A helical protein surface offers an antibody little to wrap around. At this site on the flagellar protein FliJ from Halioglobus sp., aromatic and aliphatic side chains lie among glutamines and charged residues, so a binder has to cover greasy patches without stranding their polar neighbours away from water.

The target sequence is: MDVDKLGKVAGVAKSATQQSALDFKATQQAHRDKCDQLEQLQQFKREYEAQLESMGVQGMAARQLQDYRLFLGKLNQAIEEQTRAIHSAQQRLGDAREQWIARTRRSAALDQAVDHERLRQRQSRDKAEQREADEKSLARSSGSYDL

The starting antibody Fv is: VH: QVQLVQSGAEVKKPGSSVKVSCKASGGTSIIYIDGWVRQAPGQGLEWVGSVMPVIDYTNYARKFQGRVTITADKSSNIAYMELTSLRFEDTAVYYCARATIVYDEERGRLIFIDFDVWGQGTTVTVSS VL: QSALTQPPSASGSPGQSVTISCTGTYNDVGGYLGASWYQQHAGKVPKLMIFEDSERPSGVPDRFSGSKSGNTASLTVSGLQAEDEADYYCSSLDLATRRWVFGGGTKLTVL

Co-folded model of the target and the binder:
């Protein structure tokens, strides 16, 4: 294969690897953010329930109790939705990791192919230069006189 | 630190609608309330309504019930306030503001940090 | 929904103390979330000075203090400075309705 064409293919593969590394980093951060958000929701729920229990010692109006139940229902729903979002983010993270690994391996293999072909071309060039130097030495030794 | 940036000034005719946006940047908390507070020329602060995006919970001042809709797009971190059937007296600066609820380890409890972050304000002028 | 009751104005000389009152109900100012206070200079956005009756956000000097007795909150500004001249609003979250309510505002003049 032409070394220039192989080098272009290797360059494209390197760019694809860099893009996949950015994608992997982004999915990793998204997953961490969602886990942090779930912890925030759970902590808020615990403390909200504790503070409301303290208030309940003084009694609550019926409307206040209804509002409390509605809010907790919505909070529990948000927790369930976040739990599902974390599962989806874990799947995307796994996919991004696999893609990054595959592209890294391909880029490394192409770099090795480029290096191998450059070495072959250098060895062929060195051999040709040695033959040419040998021929010039013979031509000078036998003379181009007269002639 | 959270910053709130609002959409630009609007001039509207009576009977029309306006939708003001408020984009948040920075911060990591999802336990917050985005409130909308307006101030007519020479007047005091008046709460319009609020949304708690994490649970999609909204509440409106009684005065605006039926004319205002407050929404939040969690993915873009943008809140919106839409006010319909505009009147001359709706001429005001409309602020978005954020109240945050955090757990304070030293006190061992939740603290309610009221509206401590404010947008720059959006002037809405209603004239014929 | 009624506004919280504040005096329309207050004044003091540099170095003195001024107290601004804010009267609500047991569901708002008298509730466990209490009252908040906002400072607003002319042409500027409001700034939170006090929350939960007496707590100061970071960066607010301790010469601004808050207290509550029953359903009446108080903002005290000690060591009065010219830059304290502004409008001051109290606010509270009504626990029964989950609606914020603001006071009518107090214009503080530094003489």
């Amino acid at each position: 294969m032409d070394v220039d064409k192989l080098g272009k293919v290797a360059g494209v593969a390197k760019s694809a690897t860099q893009q996949s590394a950015l994608d992997f980093k982004a999915t990793q951060q998204a997953h961490r953010d969602k886990c942090d958000q779930l912890e925030q929701l759970q902590q808020f729920k615990r403390e909200y329930e504790a503070q409301l229990e303290s208030m309940g010692v003084q009694g609550m109006a019926a409307r206040q109790l209804q509002d409390y139940r509605l809010f907790l229902g919505k909070l529990n729903q948000a927790i369930e939705e976040q739990t599902r979002a974390i599962h989806s983010a874990q799947q995307r993270l796994g996919d991004a990791r696999e893609q990054w690994i595959a592209r890294t391996r391909r880029s490394a293999a192409l770099d090795q192919a480029v290096d191998h072909e450059r070495l072959r071309q250098r060895q062929s060039r060195d051999k040709a230069e040695q033959r040419e130097a040998d021929e010039k030495s013979l031509a000078r030794s036998s003379g181009s006189y007269d002639l | 630190q959270v910053q709130l940036v609002q959409s630009g000034a609007e001039v509207k005719k009576p009977g029309s609608s306006v939708k003001v946006s408020c984009k948040a940047s920075g911060g990591t908390s999802i336990i917050y309330i985005d409130g909308w507070v307006r101030q007519a020329p020479g007047q005091g602060l008046e709460w319009v309504g609020s949304v708690m995006p994490v649970i999609d919970y909204t509440n409106y001042a009684r005065k605006f019930q039926g004319r205002v809709t407050i929404t939040a797009d969690k993915s873009s971190n943008i809140a919106y306030m839409e006010l319909t059937s505009l009147r001359f007296e709706d001429t005001a600066v409309y602020y978005c503001a954020r109240a945050t609820i955090v757990y304070d380890e030293e006190r061992g409890r939740l603290i309610f940090i009221d509206f401590d972050v404010w947008g720059q304000g959006t002037t809405v002028t209603v004239s014929s | 929904q009624s506004a919280l009751t504040q005096p329309p104005s207050a004044s003091g000389s540099p170095g003195q103390s001024v107290t601004i009152s804010c009267t609500g109900t047991y569901n708002d100012v008298g509730g466990y979330l209490g009252a908040s206070w906002y400072q607003q200079h002319a042409g500027k956005v409001p700034k939170l000075m006090i929350f939960e009756d007496s707590e100061r956000p970071s960066g607010v000097p301790d010469r601004f203090s808050g207290s509550k007795s029953g359903n009446t909150a108080s903002l005290t500004v000690s060591g009065l400075q010219a830059e304290d001249e502004a409008d001051y609003y109290c606010s509270s979250l009504d626990l029964a309705t989950r609606r914020w309510v603001f006071g009518g505002g107090t214009k503080l003049t530094v003489l």

Residues are numbered sequentially along each chain, not by an antibody numbering scheme, and the antibody's are marked heavy or light. All structures and binding outcomes here are predictions drawn from a modelled interface, and none is a measurement. Each mutant is made from the reference, the best design so far, which at first is the starting Fv.

What happens with heavy I101F + R109N? Both positions are in CDR-H3, where heavy Ile101 rests against target Phe44 and heavy Arg109 only grazes target Glu47 and Gln51.

Predicted affinity is lower, and the starting design remains the reference. The mutant cannot be placed reliably on the target, so there are no new contacts to read. A phenyl ring may be too bulky beside target Phe44, but its effect cannot be separated from the loss of the arginine.

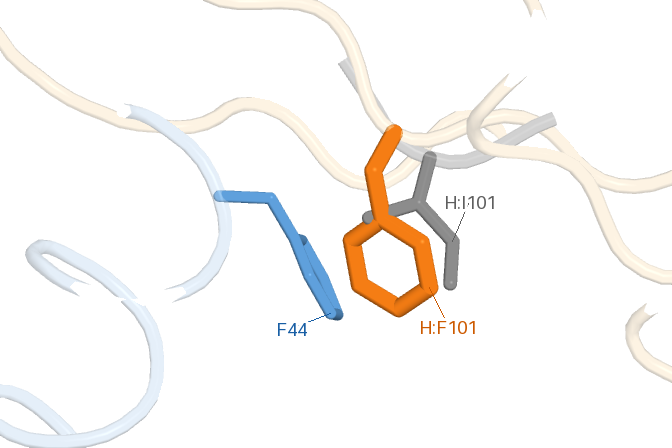
Heavy I101F is shown near target Phe44, with the old side chain in gray, the new one in orange and the target's residues in blue. Here and below, any dashes link polar atoms that lie close in one sampled model; a bond that most other predictions lack is treated as absent in the text.

How does heavy L110Y fare, given that this CDR-H3 leucine lies against target Phe44 and Glu47?

The mutant is predicted to bind more tightly and becomes the reference. Heavy Tyr110 keeps both partners and also reaches target Gln43. A ring tipped with a hydroxyl plausibly suits this border between aromatic and polar surface. The gain comes even though heavy Ile31 loses target Leu41, light Tyr32 loses target Met55, and light Arg98 loses target Phe71.

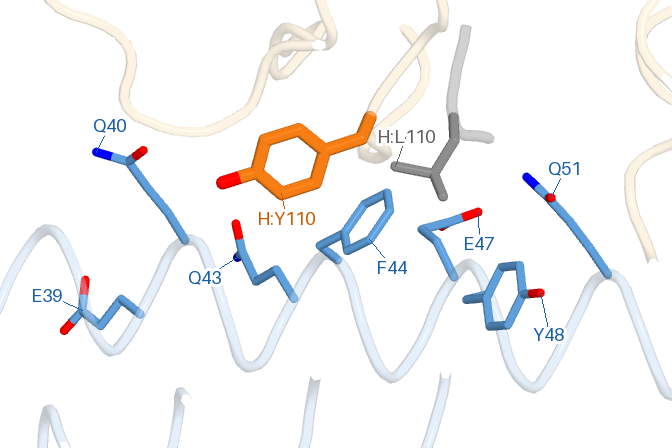
Heavy L110Y is shown among target residues including Gln43, Phe44 and Glu47.

What does heavy Y110I do, putting isoleucine where the tyrosine meets target Gln43, Phe44 and Glu47?

Computed binding goes down sharply, and the reference keeps its tyrosine. No dependable bound arrangement emerges. Since leucine is accommodated here and is the same size as isoleucine, shape is the likelier cause: isoleucine branches at the beta carbon, next to the backbone, and may disturb the loop's conformation.

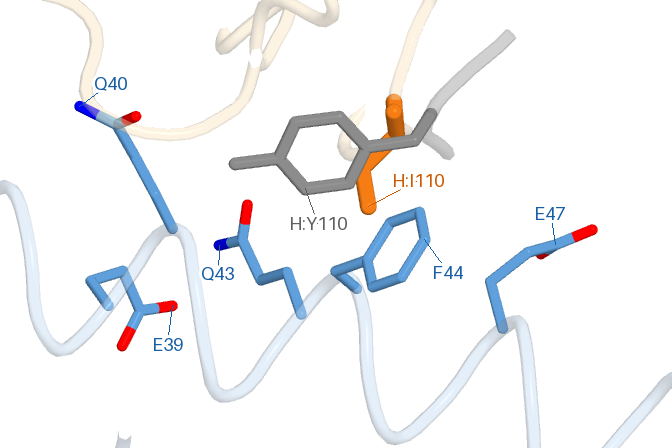
Heavy Y110I is shown with target Glu39, Gln40, Gln43, Phe44 and Glu47.

Where does light Y32V + R98E land? In the current reference, light Tyr32 of CDR-L1 touches target Gln51, and light Arg98 of CDR-L3 lies against target Tyr48.

It comes out far behind in the prediction and is dropped. The model gives no trustworthy placement, so any explanation is tentative. Valine gives up the reach of an aromatic ring, while glutamate would bring a negative charge near the target's aromatic residues and its Asp67. Either mutation, or both, could be responsible.

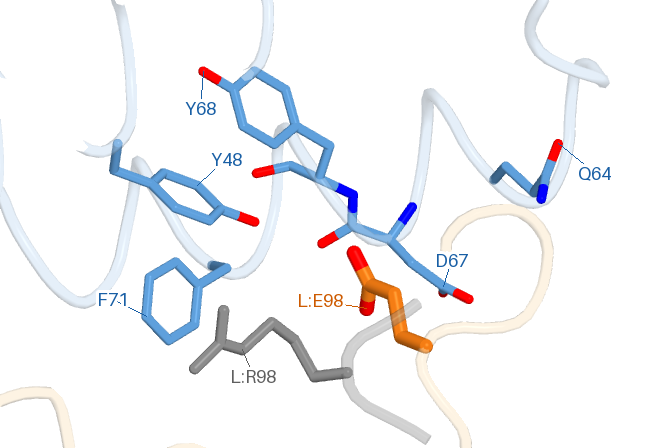
Light R98E is shown with the mutant laid onto the earlier design's pose, beside target Tyr48, Gln64, Asp67, Tyr68 and Phe71.

What follows from heavy I30F + heavy I31L + light R99K? In CDR-H1, heavy Ile30 contacts target Gln37 and heavy Ile31 contacts target Gln40 and Phe44, while light Arg99 of CDR-L3 has no consistent partner.

This mutant is predicted to bind more weakly, so the reference stands. Heavy Phe30 reaches target Gln37 and Leu41, but heavy Leu31 only brushes target Gln40 and Leu41, and light Lys99 makes no lasting contact. The antibody shifts, taking heavy Met52 off target Phe44 and heavy Val54 off target Leu41. Poorer coverage of this hydrophobic patch probably outweighs what the new ring adds, although no single mutation can be blamed.

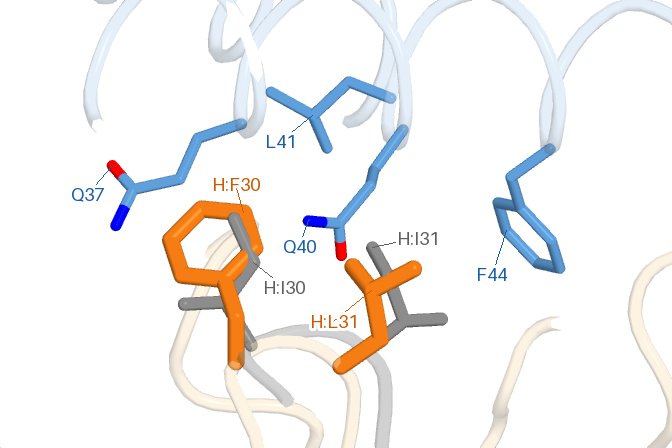
Heavy I30F + I31L is shown with target Gln37, Gln40, Leu41 and Phe44.

How does light D94N + R98M compare with the reference? Within CDR-L3, light Asp94 has no regular contact with the target, and light Arg98 leans on target Tyr48.

Predicted affinity is higher, and both mutations are carried forward. Light Met98 sits against target Phe71, and light Asn94 just reaches target Gln64. Nearby, light Thr97 gains target Asp67, while heavy Tyr103 lets go of target Gln43. A flexible, uncharged methionine is a reasonable match for an aromatic surface, since it is cheaper to bury than arginine. The credit nevertheless belongs to the pair.

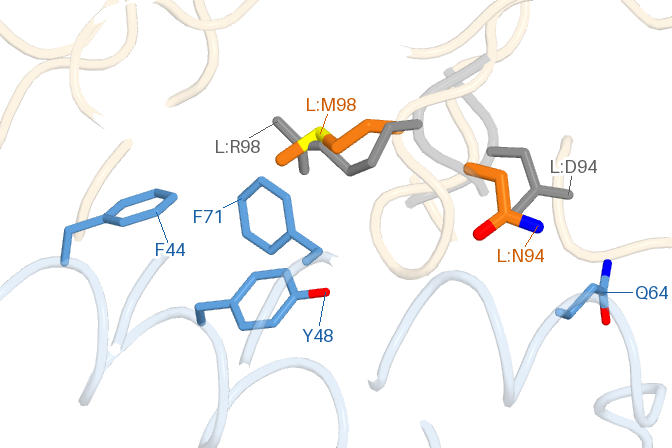
Light D94N + R98M is shown with target Phe44, Tyr48, Gln64 and Phe71.

What is the effect of heavy A99M + heavy Y110L + light L33I? Heavy Ala99 in CDR-H3 has no stable target contact, heavy Tyr110 now rests on target Gln43, and light Leu33 in CDR-L1 touches target Met55.

Computed binding goes up, making this the new reference. The restored heavy Leu110 fits against target Phe44, Glu47, Tyr48 and Gln51, with a backbone hydrogen bond to that glutamine. Heavy Tyr103 picks up target Gln43 and Glu47, and heavy Arg109 picks up target Gln51. Heavy Met99 still has no steady partner, and light Ile33 only skims target Met55.

CDR-H3 appears better seated, perhaps with indirect help from the methionine. Tyrosine came out ahead of leucine when changed alone, so either the preference at heavy position 110 depends on its surroundings or the other mutations supply the gain.

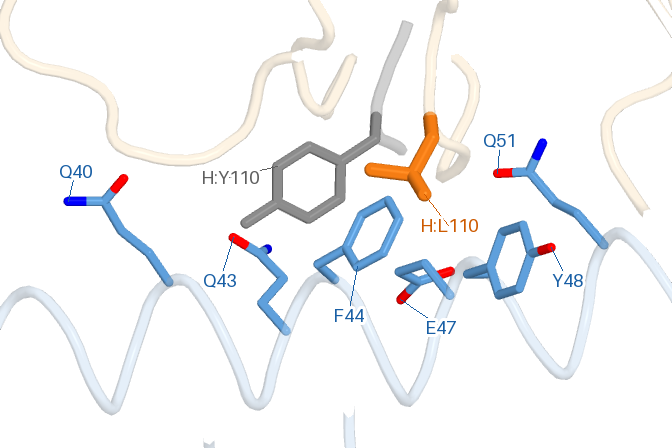
Heavy Y110L is shown among target residues including Phe44, Glu47, Tyr48 and Gln51.

What comes of heavy R109Q, which replaces the CDR-H3 arginine lying against target Gln51?

Predicted affinity is about the same, and the reference is retained. Heavy Gln109 touches the same target residue, suggesting that this contact does not depend on a positive charge.

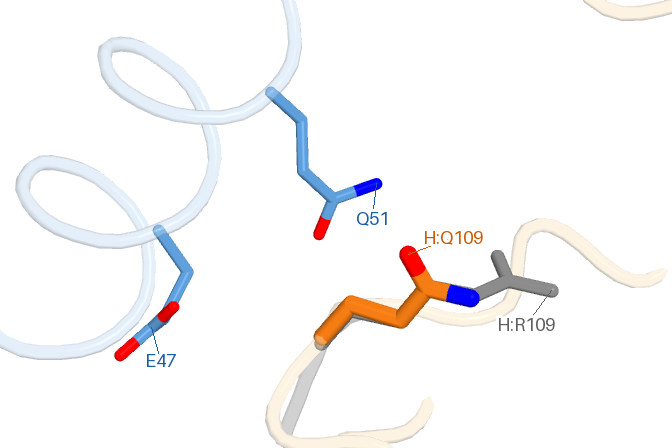
Heavy R109Q is shown beside target Glu47 and Gln51.

How does the prediction respond to light N27D, at a CDR-L1 asparagine that lightly brushes target Gln64?

Computed binding hardly moves, and the mutation is not kept. Light Asp27 makes the same glancing contact, probably with enough water around it to accommodate the charge. Elsewhere, heavy Phe112 trades target Phe44 for Tyr48, light Tyr32 gains target Met55 and Val57, and heavy Arg109 and Leu110 lose their packing against target Gln51. These changes may roughly cancel.

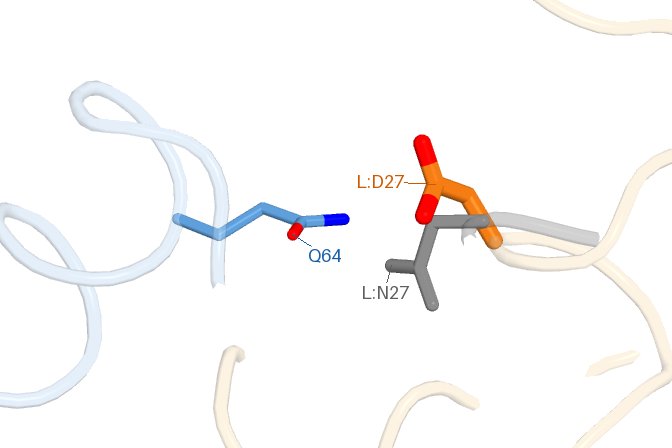
Light N27D is shown beside target Gln64.

What happens when light T97Q lengthens the CDR-L3 residue that sits against target Gln64 and Asp67?

The mutant is predicted to bind much more weakly, and threonine stays. Light Gln97 still touches target Asp67 and even hydrogen-bonds to it, but no longer packs against target Gln64. Farther away, heavy Tyr103 loses target Gln43 and heavy Arg109 loses target Gln51. The longer side chain may nudge the antibody out of position, at a cost that neither the new bond nor the separation of heavy Arg62 from like-charged target Arg63 repays.

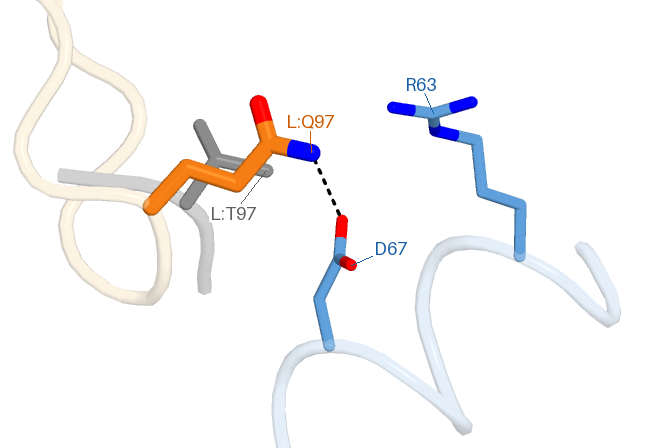
Light T97Q is shown with the old binder laid onto the new pose, near target Arg63 and Asp67.

Where does heavy D56A leave the design, given that this CDR-H2 residue makes a backbone hydrogen bond to target Lys74?

It comes out roughly level in the prediction, so the reference is unchanged. Heavy Ala56 has only a faint contact with that lysine. Apparently neither the hydrogen bond nor the negative charge contributes much, as is common where water competes for polar groups.

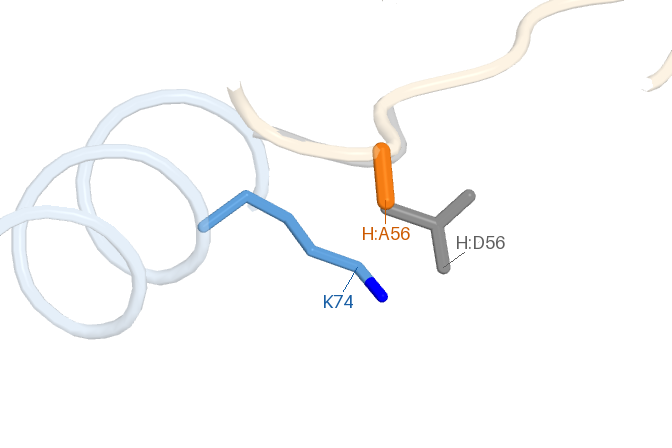
Heavy D56A is shown beside target Lys74.

What does light T97G do, removing the side chain that meets target Gln64 and Asp67?

Predicted affinity is essentially unchanged, and the reference keeps threonine. Light Gly97 only grazes target Asp67, but light Ala96 gains backbone hydrogen bonds to target Tyr48 and Tyr68. Light Arg99 loses its salt bridge with target Asp67 and approaches target Arg63. Heavy Ile30 also loses its backbone bond to target Gln40, and heavy Phe112 leaves target Phe44. A more flexible loop may recover through its backbone what is lost elsewhere, and glycine would avoid the crowding suspected with glutamine.

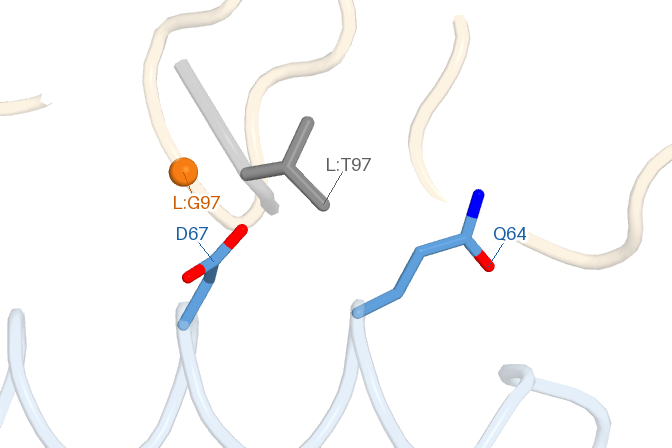
Light T97G is shown with target Gln64 and Asp67.

How does heavy Y57W fare in CDR-H2, where the tyrosine lies across target Leu70, Phe71 and Lys74?

Computed binding stays about level, and the mutation is not adopted. Heavy Trp57 covers target Leu70 and Phe71 but gives up the lysine. Either aromatic side chain seems able to serve this patch, with no evident reward for the larger one.

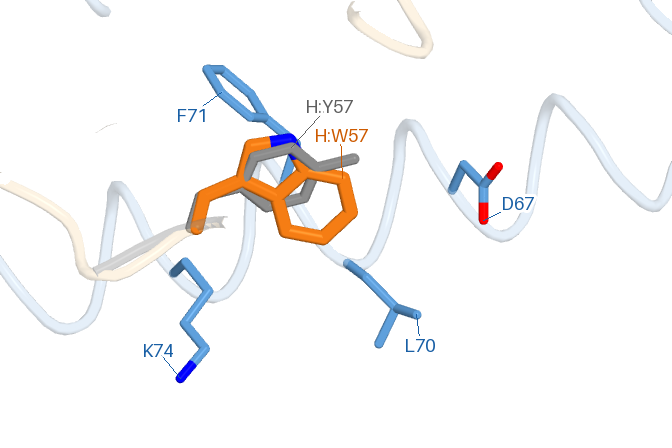
Heavy Y57W is shown with target Asp67, Leu70, Phe71 and Lys74.

What results from heavy I30T + heavy N59T + light T97V? Heavy Ile30 contacts target Gln37 and Gln40, with a backbone hydrogen bond to the latter. Heavy Asn59 of CDR-H2 skims target Asp67, and light Thr97 touches target Gln64 and Asp67.

Predicted affinity is far lower, and the reference holds. Heavy Thr30 retains only target Gln37, heavy Thr59 has no persistent contact, and light Val97 retains only target Asp67. CDR-H3 also reshuffles its contacts, with heavy Leu110 exchanging target Tyr48 for Gln43. Loosening both CDR-H1 and CDR-L3 could explain the drop, but the share of each mutation is unknown.

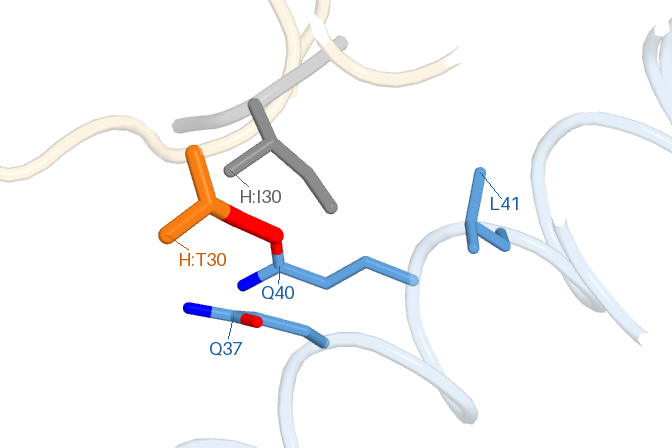
Heavy I30T is shown with target Gln37, Gln40 and Leu41.

How does heavy Y57I + R109T + F112T compare? Heavy Tyr57 spans target Leu70, Phe71 and Lys74, while in CDR-H3 heavy Arg109 meets target Gln51 and heavy Phe112 meets target Phe44.

The mutant comes out far behind in the prediction and is set aside. Heavy Ile57 keeps target Phe71 and Lys74 but misses Leu70, heavy Thr109 scarcely reaches target Gln51, and heavy Thr112 has no steady partner. Heavy Ile55 also loses target Ala78, and heavy Tyr103 loses target Gln43. The removal of aromatic surface is a likely cause, though new beta branches in CDR-H3 may matter too.

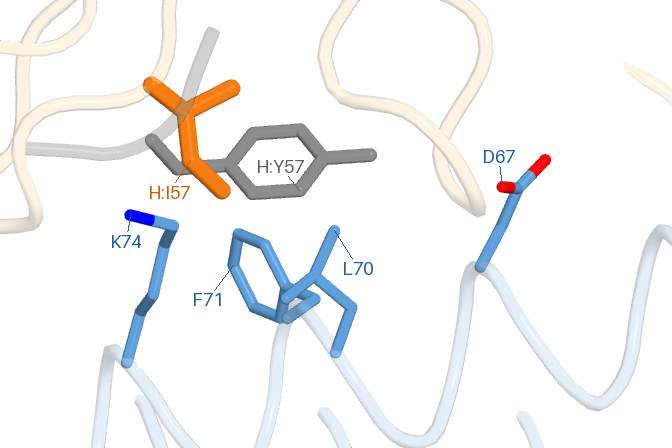
Heavy Y57I is shown with target Asp67, Leu70, Phe71 and Lys74.

The best design overall carries heavy A99M and light L33I + D94N + R98M, with heavy position 110 back at its original leucine. It is predicted to bind far more tightly than the starting Fv, and confidence in its modelled interface is moderate.

Its sequence is: VH: QVQLVQSGAEVKKPGSSVKVSCKASGGTSIIYIDGWVRQAPGQGLEWVGSVMPVIDYTNYARKFQGRVTITADKSSNIAYMELTSLRFEDTAVYYCARMTIVYDEERGRLIFIDFDVWGQGTTVTVSS VL: QSALTQPPSASGSPGQSVTISCTGTYNDVGGYIGASWYQQHAGKVPKLMIFEDSERPSGVPDRFSGSKSGNTASLTVSGLQAEDEADYYCSSLNLATMRWVFGGGTKLTVL

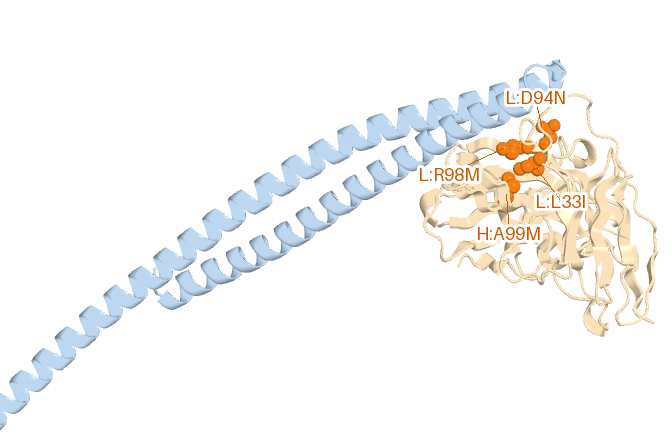
The whole final complex is shown with the target in pale blue, the binder in pale orange and the side chains that differ from the start as orange spheres.

Against this target, the predictions favor broad hydrophobic coverage of Leu41, Phe44, Tyr48 and Phe71. Heavy Ile31, Met52, Val54, Ile101 and Phe112 cover the patch formed by target Leu41 and Phe44, with heavy Ile30 at its edge. Heavy Ile55 and an aromatic residue at heavy 57 cover the surface around target Phe71. Heavy 110 is suited by leucine or, in the starting background, tyrosine. In CDR-L3, the favored combination is methionine at light 98, asparagine at light 94 and a small residue, threonine or glycine, at light 97. Charge seems to matter little at heavy 56, heavy 109 and light 27.

The clearest things to avoid are isoleucine at heavy 110 and glutamine at light 97, each of which sharply lowers predicted affinity by itself. With less certainty, because the mutations come in groups, the predictions also disfavor replacing the isoleucines at heavy 30, 31 and 101, removing the rings at heavy 57, heavy 112 and light 32, and placing an acid at light 98.